Minibinder variants against a MIP18 family-like domain-containing protein from Sphingomonadales

Target sequence: MHDLEGLIRRELDTIKDPCSIASGVPLGLDEMGLIDRIDIVGAAVTVYLRLTSPFCHMIGFFHVEAARLLGAIDGIETVQVIADNGLDWTPSLISAKAQRLRSERILAMADGLSEPA

Starting binder sequence: SNLFNFDEDPKDRYRFYRRNPRKIKRAFRRSYGPGISERALLAEMLRELEHFSEDELRKMGVSREELRELMREIVYN

Predicted structure:
Amino acid sequence: MHDLEGLIRRELDTIKDPCSIASGVPLGLDEMGLIDRIDIVGAAVTVYLRLTSPFCHMIGFFHVEAARLLGAIDGIETVQVIADNGLDWTPSLISAKAQRLRSERILAMADGLSEPA
Amino acid sequence: SNLFNFDEDPKDRYRFYRRNPRKIKRAFRRSYGPGISERALLAEMLRELEHFSEDELRKMGVSREELRELMREIVYN
Repeated sequence: MHDLEGLIRRELDTIKDPCSIASGVPLGLDEMGLIDRIDIVGAAVTVYLRLTSPFCHMIGFFHVEAARLLGAIDGIETVQVIADNGLDWTPSLISAKAQRLRSERILAMADGLSEPA
Repeated sequence: SNLFNFDEDPKDRYRFYRRNPRKIKRAFRRSYGPGISERALLAEMLRELEHFSEDELRKMGVSREELRELMREIVYN
């Protein structure tokens, strides 16, 4: 709450990753470990994303949603989103909750359990 | 560059896959755990490829089956 980067991170986390292939559970950008870095220079914010997969098509969606959310914050005039090639993300970057859910889904796929994810 | 540009050079995406097969396999194996079988790994990779529309494939200059065959090569070679 008390710093701009923290506020930006919380706002970005409301964007749920539609390509949540690693977790199987819709999670926000921060909880999924997609936010690599946030640079704030004056009123300009640049968000650097680590994509979960080189097959991810969603950078345009992330650009539009981030610009909408962050542009509503006092003191922010410009927003840029820059994504990587999808080769650097690892499961260790997601929250402990998401890691547990992902592990349970993988075990369920192996066992054919009745409760779907 | 390390950036995906979904509007500019779709053929660069296919070339990226061809030029980085071990990196792609490693990334998927990390995402699903190092104990995932090659059969299951391939199934997950193929599932992701189904999200490409026919228009996107045409822009990449590749058929869906050619892309599937590339994934089999990545996983099994």

All structures and binding effects described here are computed predictions, not measurements.

1. F52→S removes an aromatic ring from a loop of the starting binder, which has no reliable docked position and so no contacts to assign. Introducing it lowers the predicted affinity, and the start remains the baseline. The variant does not dock reliably either, so contacts cannot explain the drop.

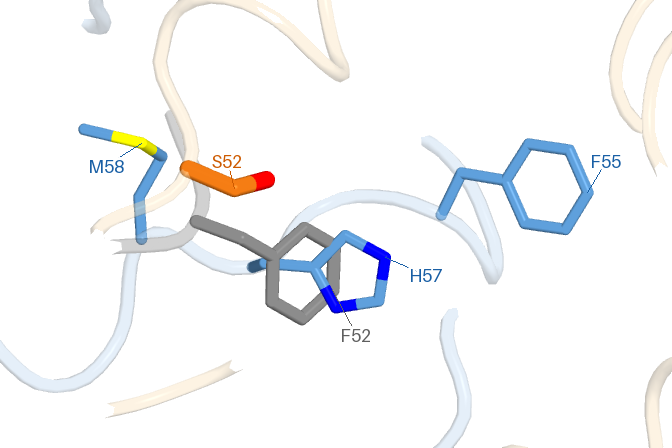
Binder F52→S near target F55, H57 and M58, with the old side chain gray, the new one orange and target residues blue. Each close-up shows one of several predicted models, with close polar atoms joined by dashes; the discussion ignores those that don't recur across predictions.

2. N2→Y/G33→W/F52→H changes three binder loop residues, none with an assignable partner. All told, this variant is predicted to bind more weakly than the baseline. Its placement is also uncertain, and the three effects cannot be separated.

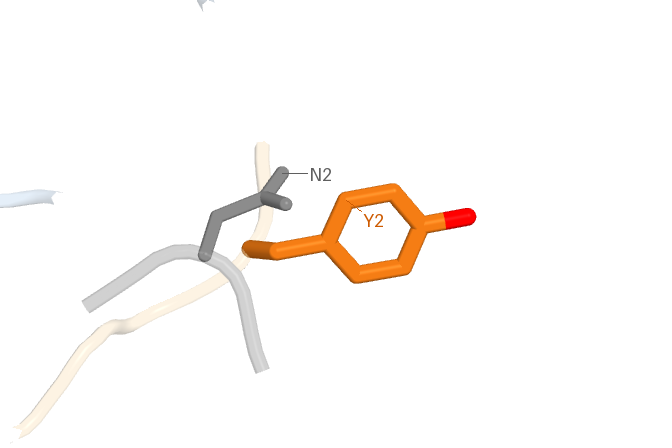
Binder N2→Y, with no target residue near enough to draw.

3. F6→N/I24→V makes a binder loop residue polar and shortens one in helix 2, again with no prior contacts to go on. The effect on the binder's modelled hold is a loosening. No dependable binding mode emerges to suggest why.

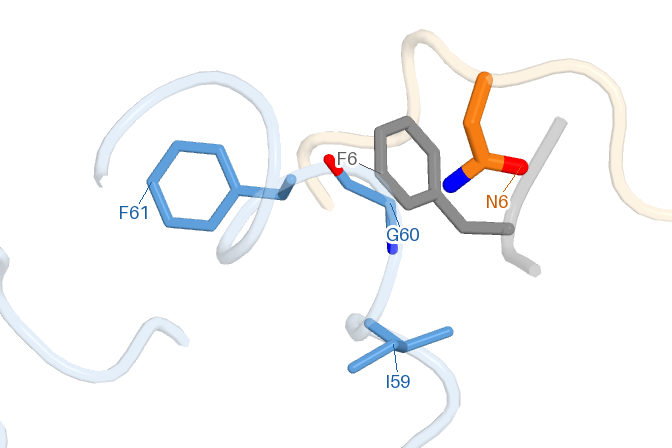
Binder F6→N with target I59, G60 and F61.

4. N2→S/R13→T/R30→W alters the N-terminal loop of the still unplaced binder and removes a positive charge from each of helices 1 and 2. Introducing these substitutions reduces the expected affinity. The complex stays too uncertain to supply a reason.

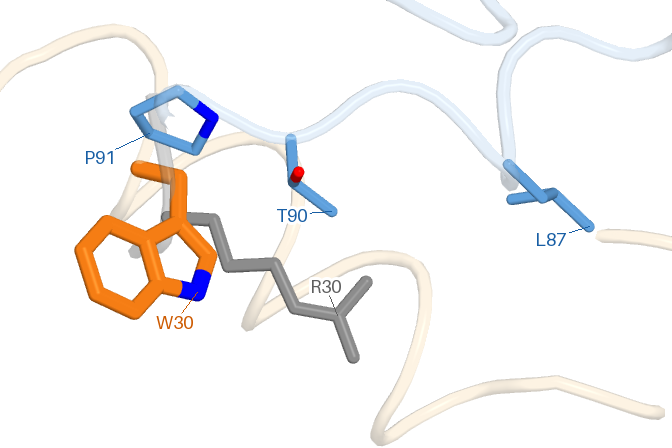
Binder R30→W with target L87, T90 and P91.

5. F6→E replaces a hydrophobic binder loop residue, whose partners are unknown, with an acidic one. All told, the variant is predicted to bind far more strongly, and it becomes the baseline. The binder now docks in a defined way, yet E6 only grazes target H63, so direct contact hardly explains the gain. A carboxylate may suit an exposed position better than a phenyl ring and help the N-terminal loop settle. Neutral asparagine brought no such gain in variant 3, though it came with a second substitution.

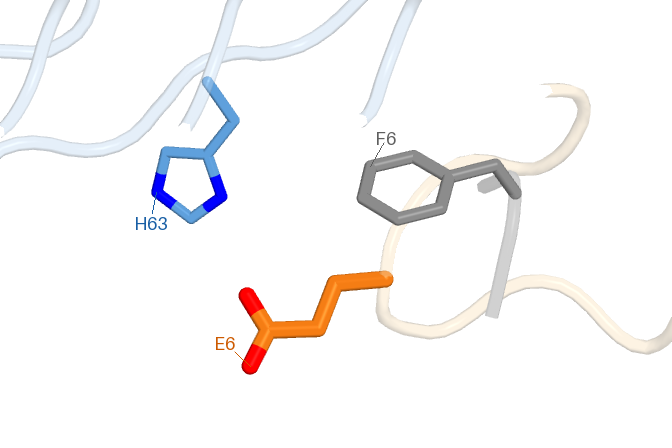
Binder F6→E with target H63.

6. S1→A/E56→R changes binder S1, whose backbone hydrogen-bonds to that of target G60, and reverses the charge of E56 in helix 4, which skims target H57. The modelled hold becomes much looser. A1 has no steady partner, R56 still only skims H57, and the binder shifts, with its N2 losing packing against target H57 and backbone bonds to M58 and I59. Alanine can make the same backbone bonds as serine, so the cause may be indirect and could lie with either substitution.

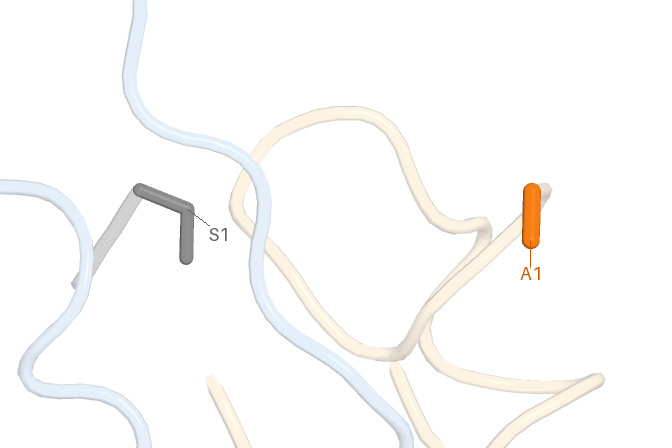
Binder S1→A, with no target residue within drawing range.

7. S1→H/Y17→L/I24→Q again changes the partner of target G60, along with two helical residues. Binder Y17 in helix 1 hydrogen-bonds to the backbone of target P54 and lies against P54 and F55, while I24 in helix 2 also meets P54. Introducing the set sharply lowers predicted affinity. Reliable docking is lost, plausibly because leucine lacks the tyrosine hydroxyl and glutamine puts a polar amide against a nonpolar proline ring.

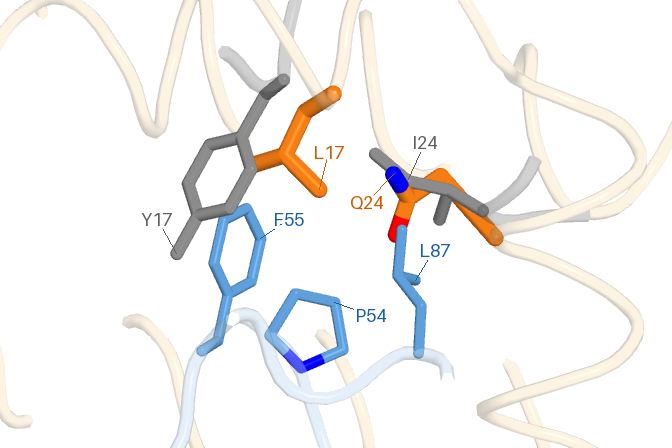
Binder Y17→L and I24→Q with target P54, F55 and L87.

8. L3→G/F16→D/R30→K affects binder L3, which rests against target H57; F16 in helix 1, which covers target N85 and L87; and R30 in helix 2, which bonds to the L87 backbone and contacts target T90. Overall, the variant is predicted to bind far more weakly. G3 makes only glancing contacts, D16 has no steady ones, and K30 keeps T90 but loses the hydrogen bond. The N-terminal backbone bonds rearrange, and binder S31 gains a bond to the target T52 backbone. Lost hydrophobic packing probably contributes to the drop.

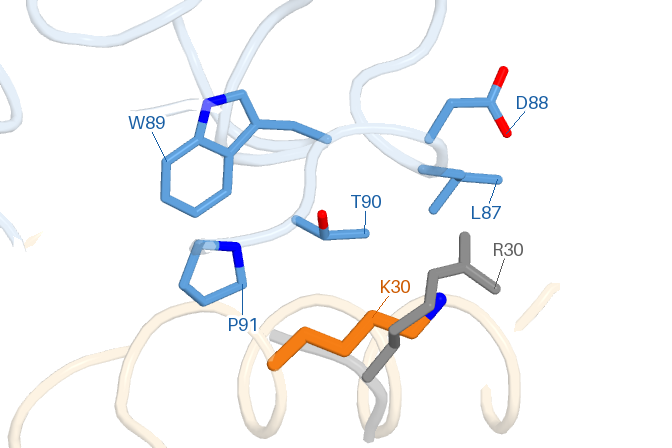
Binder R30→K with target L87, D88, W89, T90 and P91.

9. E6→Y/A27→D/M45→I changes binder E6, at the fringe of target H63; A27 in helix 2, against target L87; and M45 in helix 3, against target F55. The computed hold is much looser, and no dependable placement remains. A charge beside L87, a branched side chain beside F55 and the return of an aromatic ring at position 6 are all plausible causes.

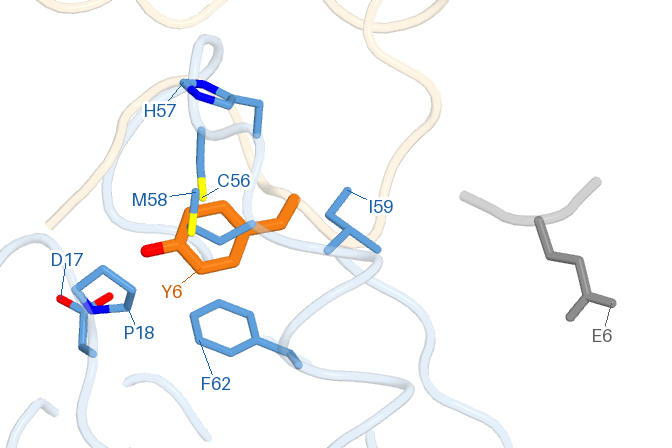
Binder E6→Y, overlaid on the baseline's pose, with target residues including C56, H57, M58 and I59.

10. F16→A/Y17→H alters adjacent aromatics in binder helix 1, the first covering target N85 and L87, the second P54 and F55. Introducing the pair greatly reduces expected affinity. The binder no longer docks reliably, perhaps because alanine leaves a gap and histidine is too short to reproduce the tyrosine's bond to the P54 backbone.

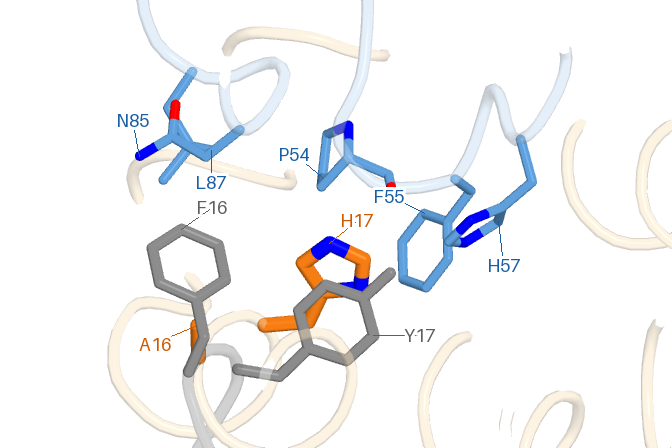
Binder F16→A and Y17→H with target P54, F55, H57, N85 and L87.

11. N2→V/R30→Y changes binder N2, which lies against target H57 and hydrogen-bonds to the backbones of M58, I59 and F61, and binder R30, the partner of target L87 and T90. All told, predicted binding is far weaker. No reliable complex forms. Valine has no polar side-chain group and tyrosine is a poor mimic of arginine, so lost hydrogen bonding is a reasonable guess.

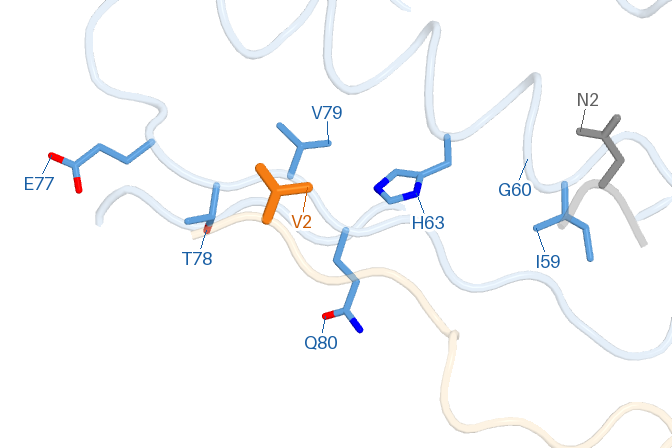
Binder N2→V, overlaid on the baseline's pose, with target residues including I59, G60, H63 and V79.

12. H51→Q changes a residue in binder helix 3 that leans on target H57 and hydrogen-bonds to it through the backbone. The modelled hold is about the same, neither clearly tighter nor looser, and the baseline stays. Q51 only brushes H57, which suggests that the histidine's contacts are dispensable.

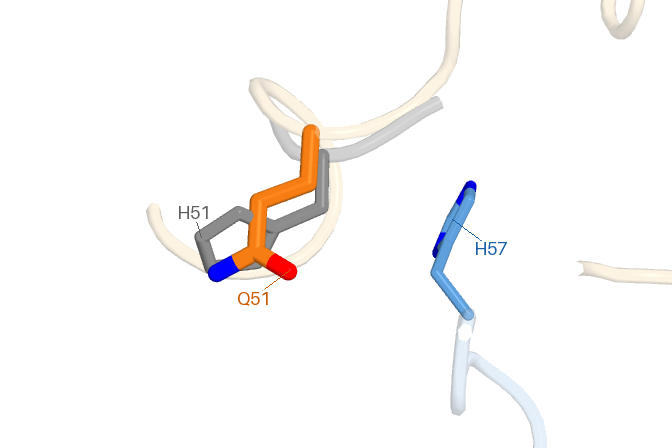
Binder H51→Q with target H57.

13. L3→Y/N5→R enlarges two residues in the binder's N-terminal loop. L3 contacts target H57, while N5 sits against target A83 and bonds to its backbone. Introducing both cuts predicted affinity steeply. The binder shifts, leaving Y3 loosely beside target I82 to N85 and R5 without a steady partner, and its backbone bonds to target G60 and M58 disappear. The larger side chains may not fit the loop's previous position.

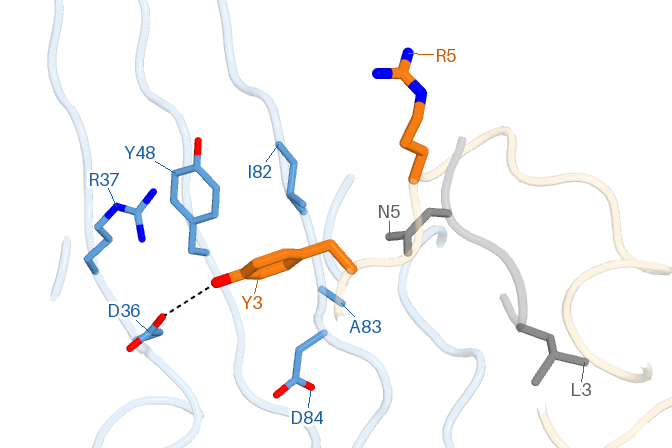
Binder L3→Y and N5→R with target residues including I82, A83 and D84.

14. F28→L/H51→M/M71→I changes binder F28 in helix 2, against target P54 and F55; H51, against target H57; and M71 in helix 5, also against F55. Taken together, the variant is predicted to bind more strongly and becomes the baseline. L28 and I71 contact F55, and M51 contacts H57. Binder I24 now reaches F55 and binder N5 reaches target I82, while the N-terminus loses some contacts and binder N2 takes over the bond to target G60. A better fit around F55 is a possible reason, but no substitution can be credited alone.

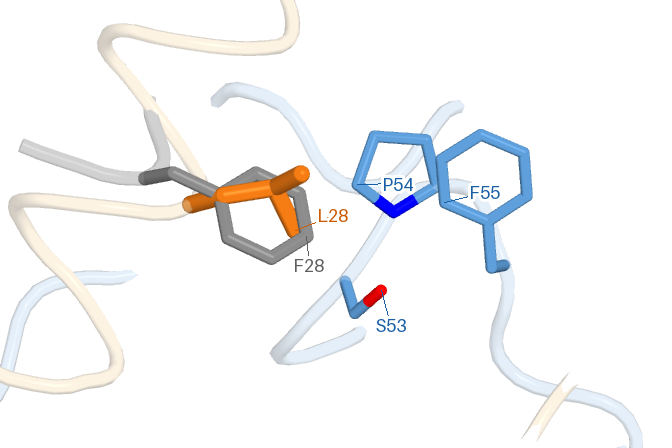
Binder F28→L with target S53, P54 and F55.

15. N5→F/R13→W puts aromatics at binder N5, which contacts target I82 and bonds to the A83 backbone, and at R13 in helix 1, which lightly touches target P54 and I59. The expected hold is much looser. Docking becomes unreliable. As in variant 13, replacing the small amide at position 5 may cost a well-placed hydrogen bond, although the bulk of W13 could also interfere.

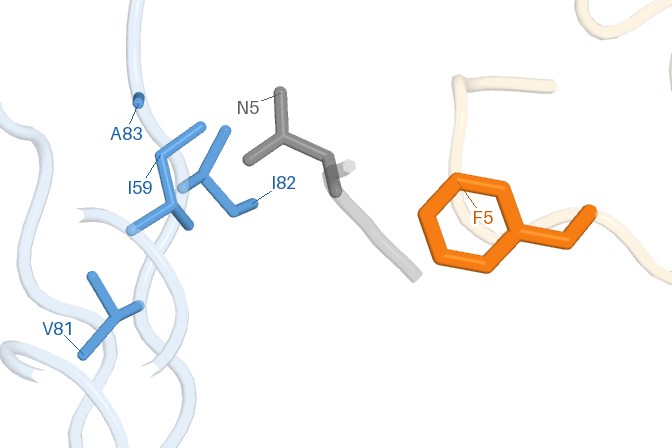
Binder N5→F, overlaid on the baseline's pose, with target I59, V81, I82 and A83.

16. F4→W/S31→K changes binder F4, a loop residue grazing target I59, and S31 in helix 2, which bonds to the target T52 backbone and contacts W89. Introducing the pair raises predicted affinity, and the variant becomes the baseline. W4 still only grazes I59, whereas K31 hydrogen-bonds to T52 and lies against both T52 and W89. Binder S1 regains target G60 from N2, and N2 regains target H57 and M58, while binder Y32 loses target I21. Lysine's long chain and polar tip may provide packing and bonding together, though W4 could be helping indirectly through the loop.

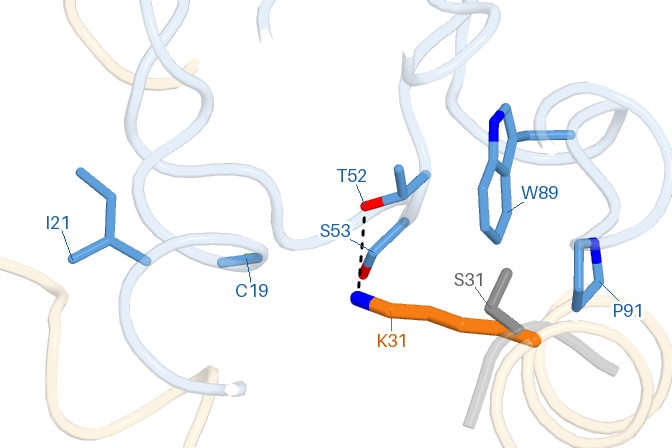
Binder S31→K with target residues including I21, T52 and W89.

17. E48→K/S53→F/I71→V changes binder E48 in helix 3, which hydrogen-bonds to target S53; the binder's own S53, a loop residue skimming target H57; and binder I71, against target F55. All told, the variant is predicted to bind far more weakly, and it has no reliable placement. Lysine cannot accept a hydrogen bond as glutamate does, and valine may fall short of F55, but the added phenyl ring could also be responsible.

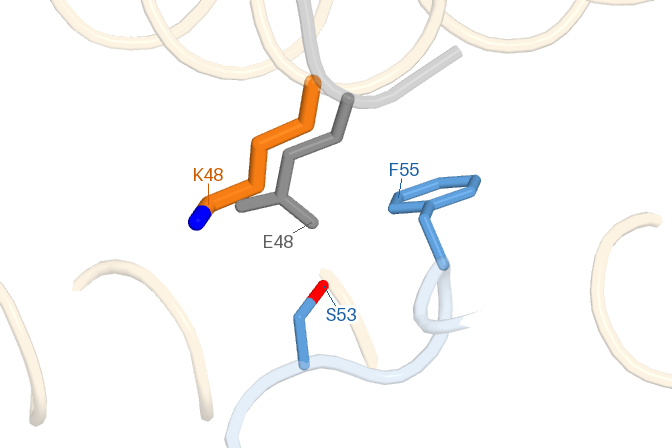
Binder E48→K with target S53 and F55.

The best design is variant 16, which carries F4→W/F6→E/F28→L/S31→K/H51→M/M71→I. It has a confidently modelled interface and is predicted to bind far more strongly than the start.

Final binder sequence: SNLWNEDEDPKDRYRFYRRNPRKIKRALRRKYGPGISERALLAEMLRELEMFSEDELRKMGVSREELRELIREIVYN

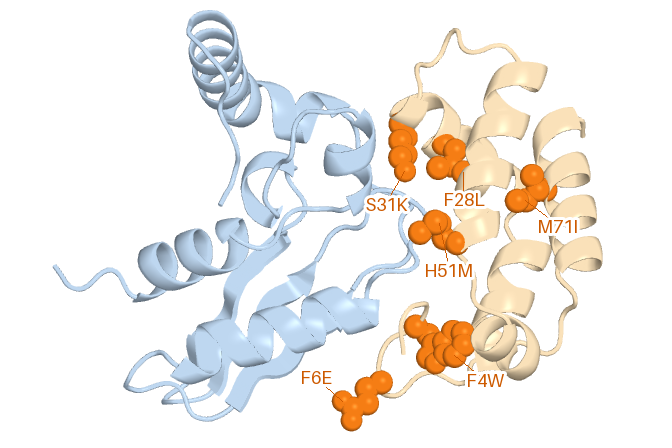
The final complex, with the target pale blue, the binder pale orange and side chains that differ from the start as orange spheres.

The predictions favor a binder that surrounds target P54 and F55 with hydrophobic side chains, here Y17, I24, L28, M45, F52 and I71, and covers target L87 with F16, K23 and the small A27. Around these patches they favor side chains that can hydrogen-bond: binder Y17 to the target P54 backbone, E48 to target S53, R30 to the target L87 backbone and K31 to target T52.

The favored N-terminal loop pairs the backbones of binder S1 and N2 with target M58 to G60, sets L3 against target H57, and keeps a small amide at position 5 for target I82 and A83. Glutamate at binder position 6 gives the only gain traceable to a single substitution, despite little contact, while position 51 accommodates histidine, glutamine or methionine.

The predictions disfavor shrinking the binder's aromatics at 16, 17 or 52, putting polar or charged groups at 24 or 27, adding bulk at 5, and reversing the charge at 48 or 56. Apart from F52→S, these warnings come from combined substitutions and are tentative for any one position.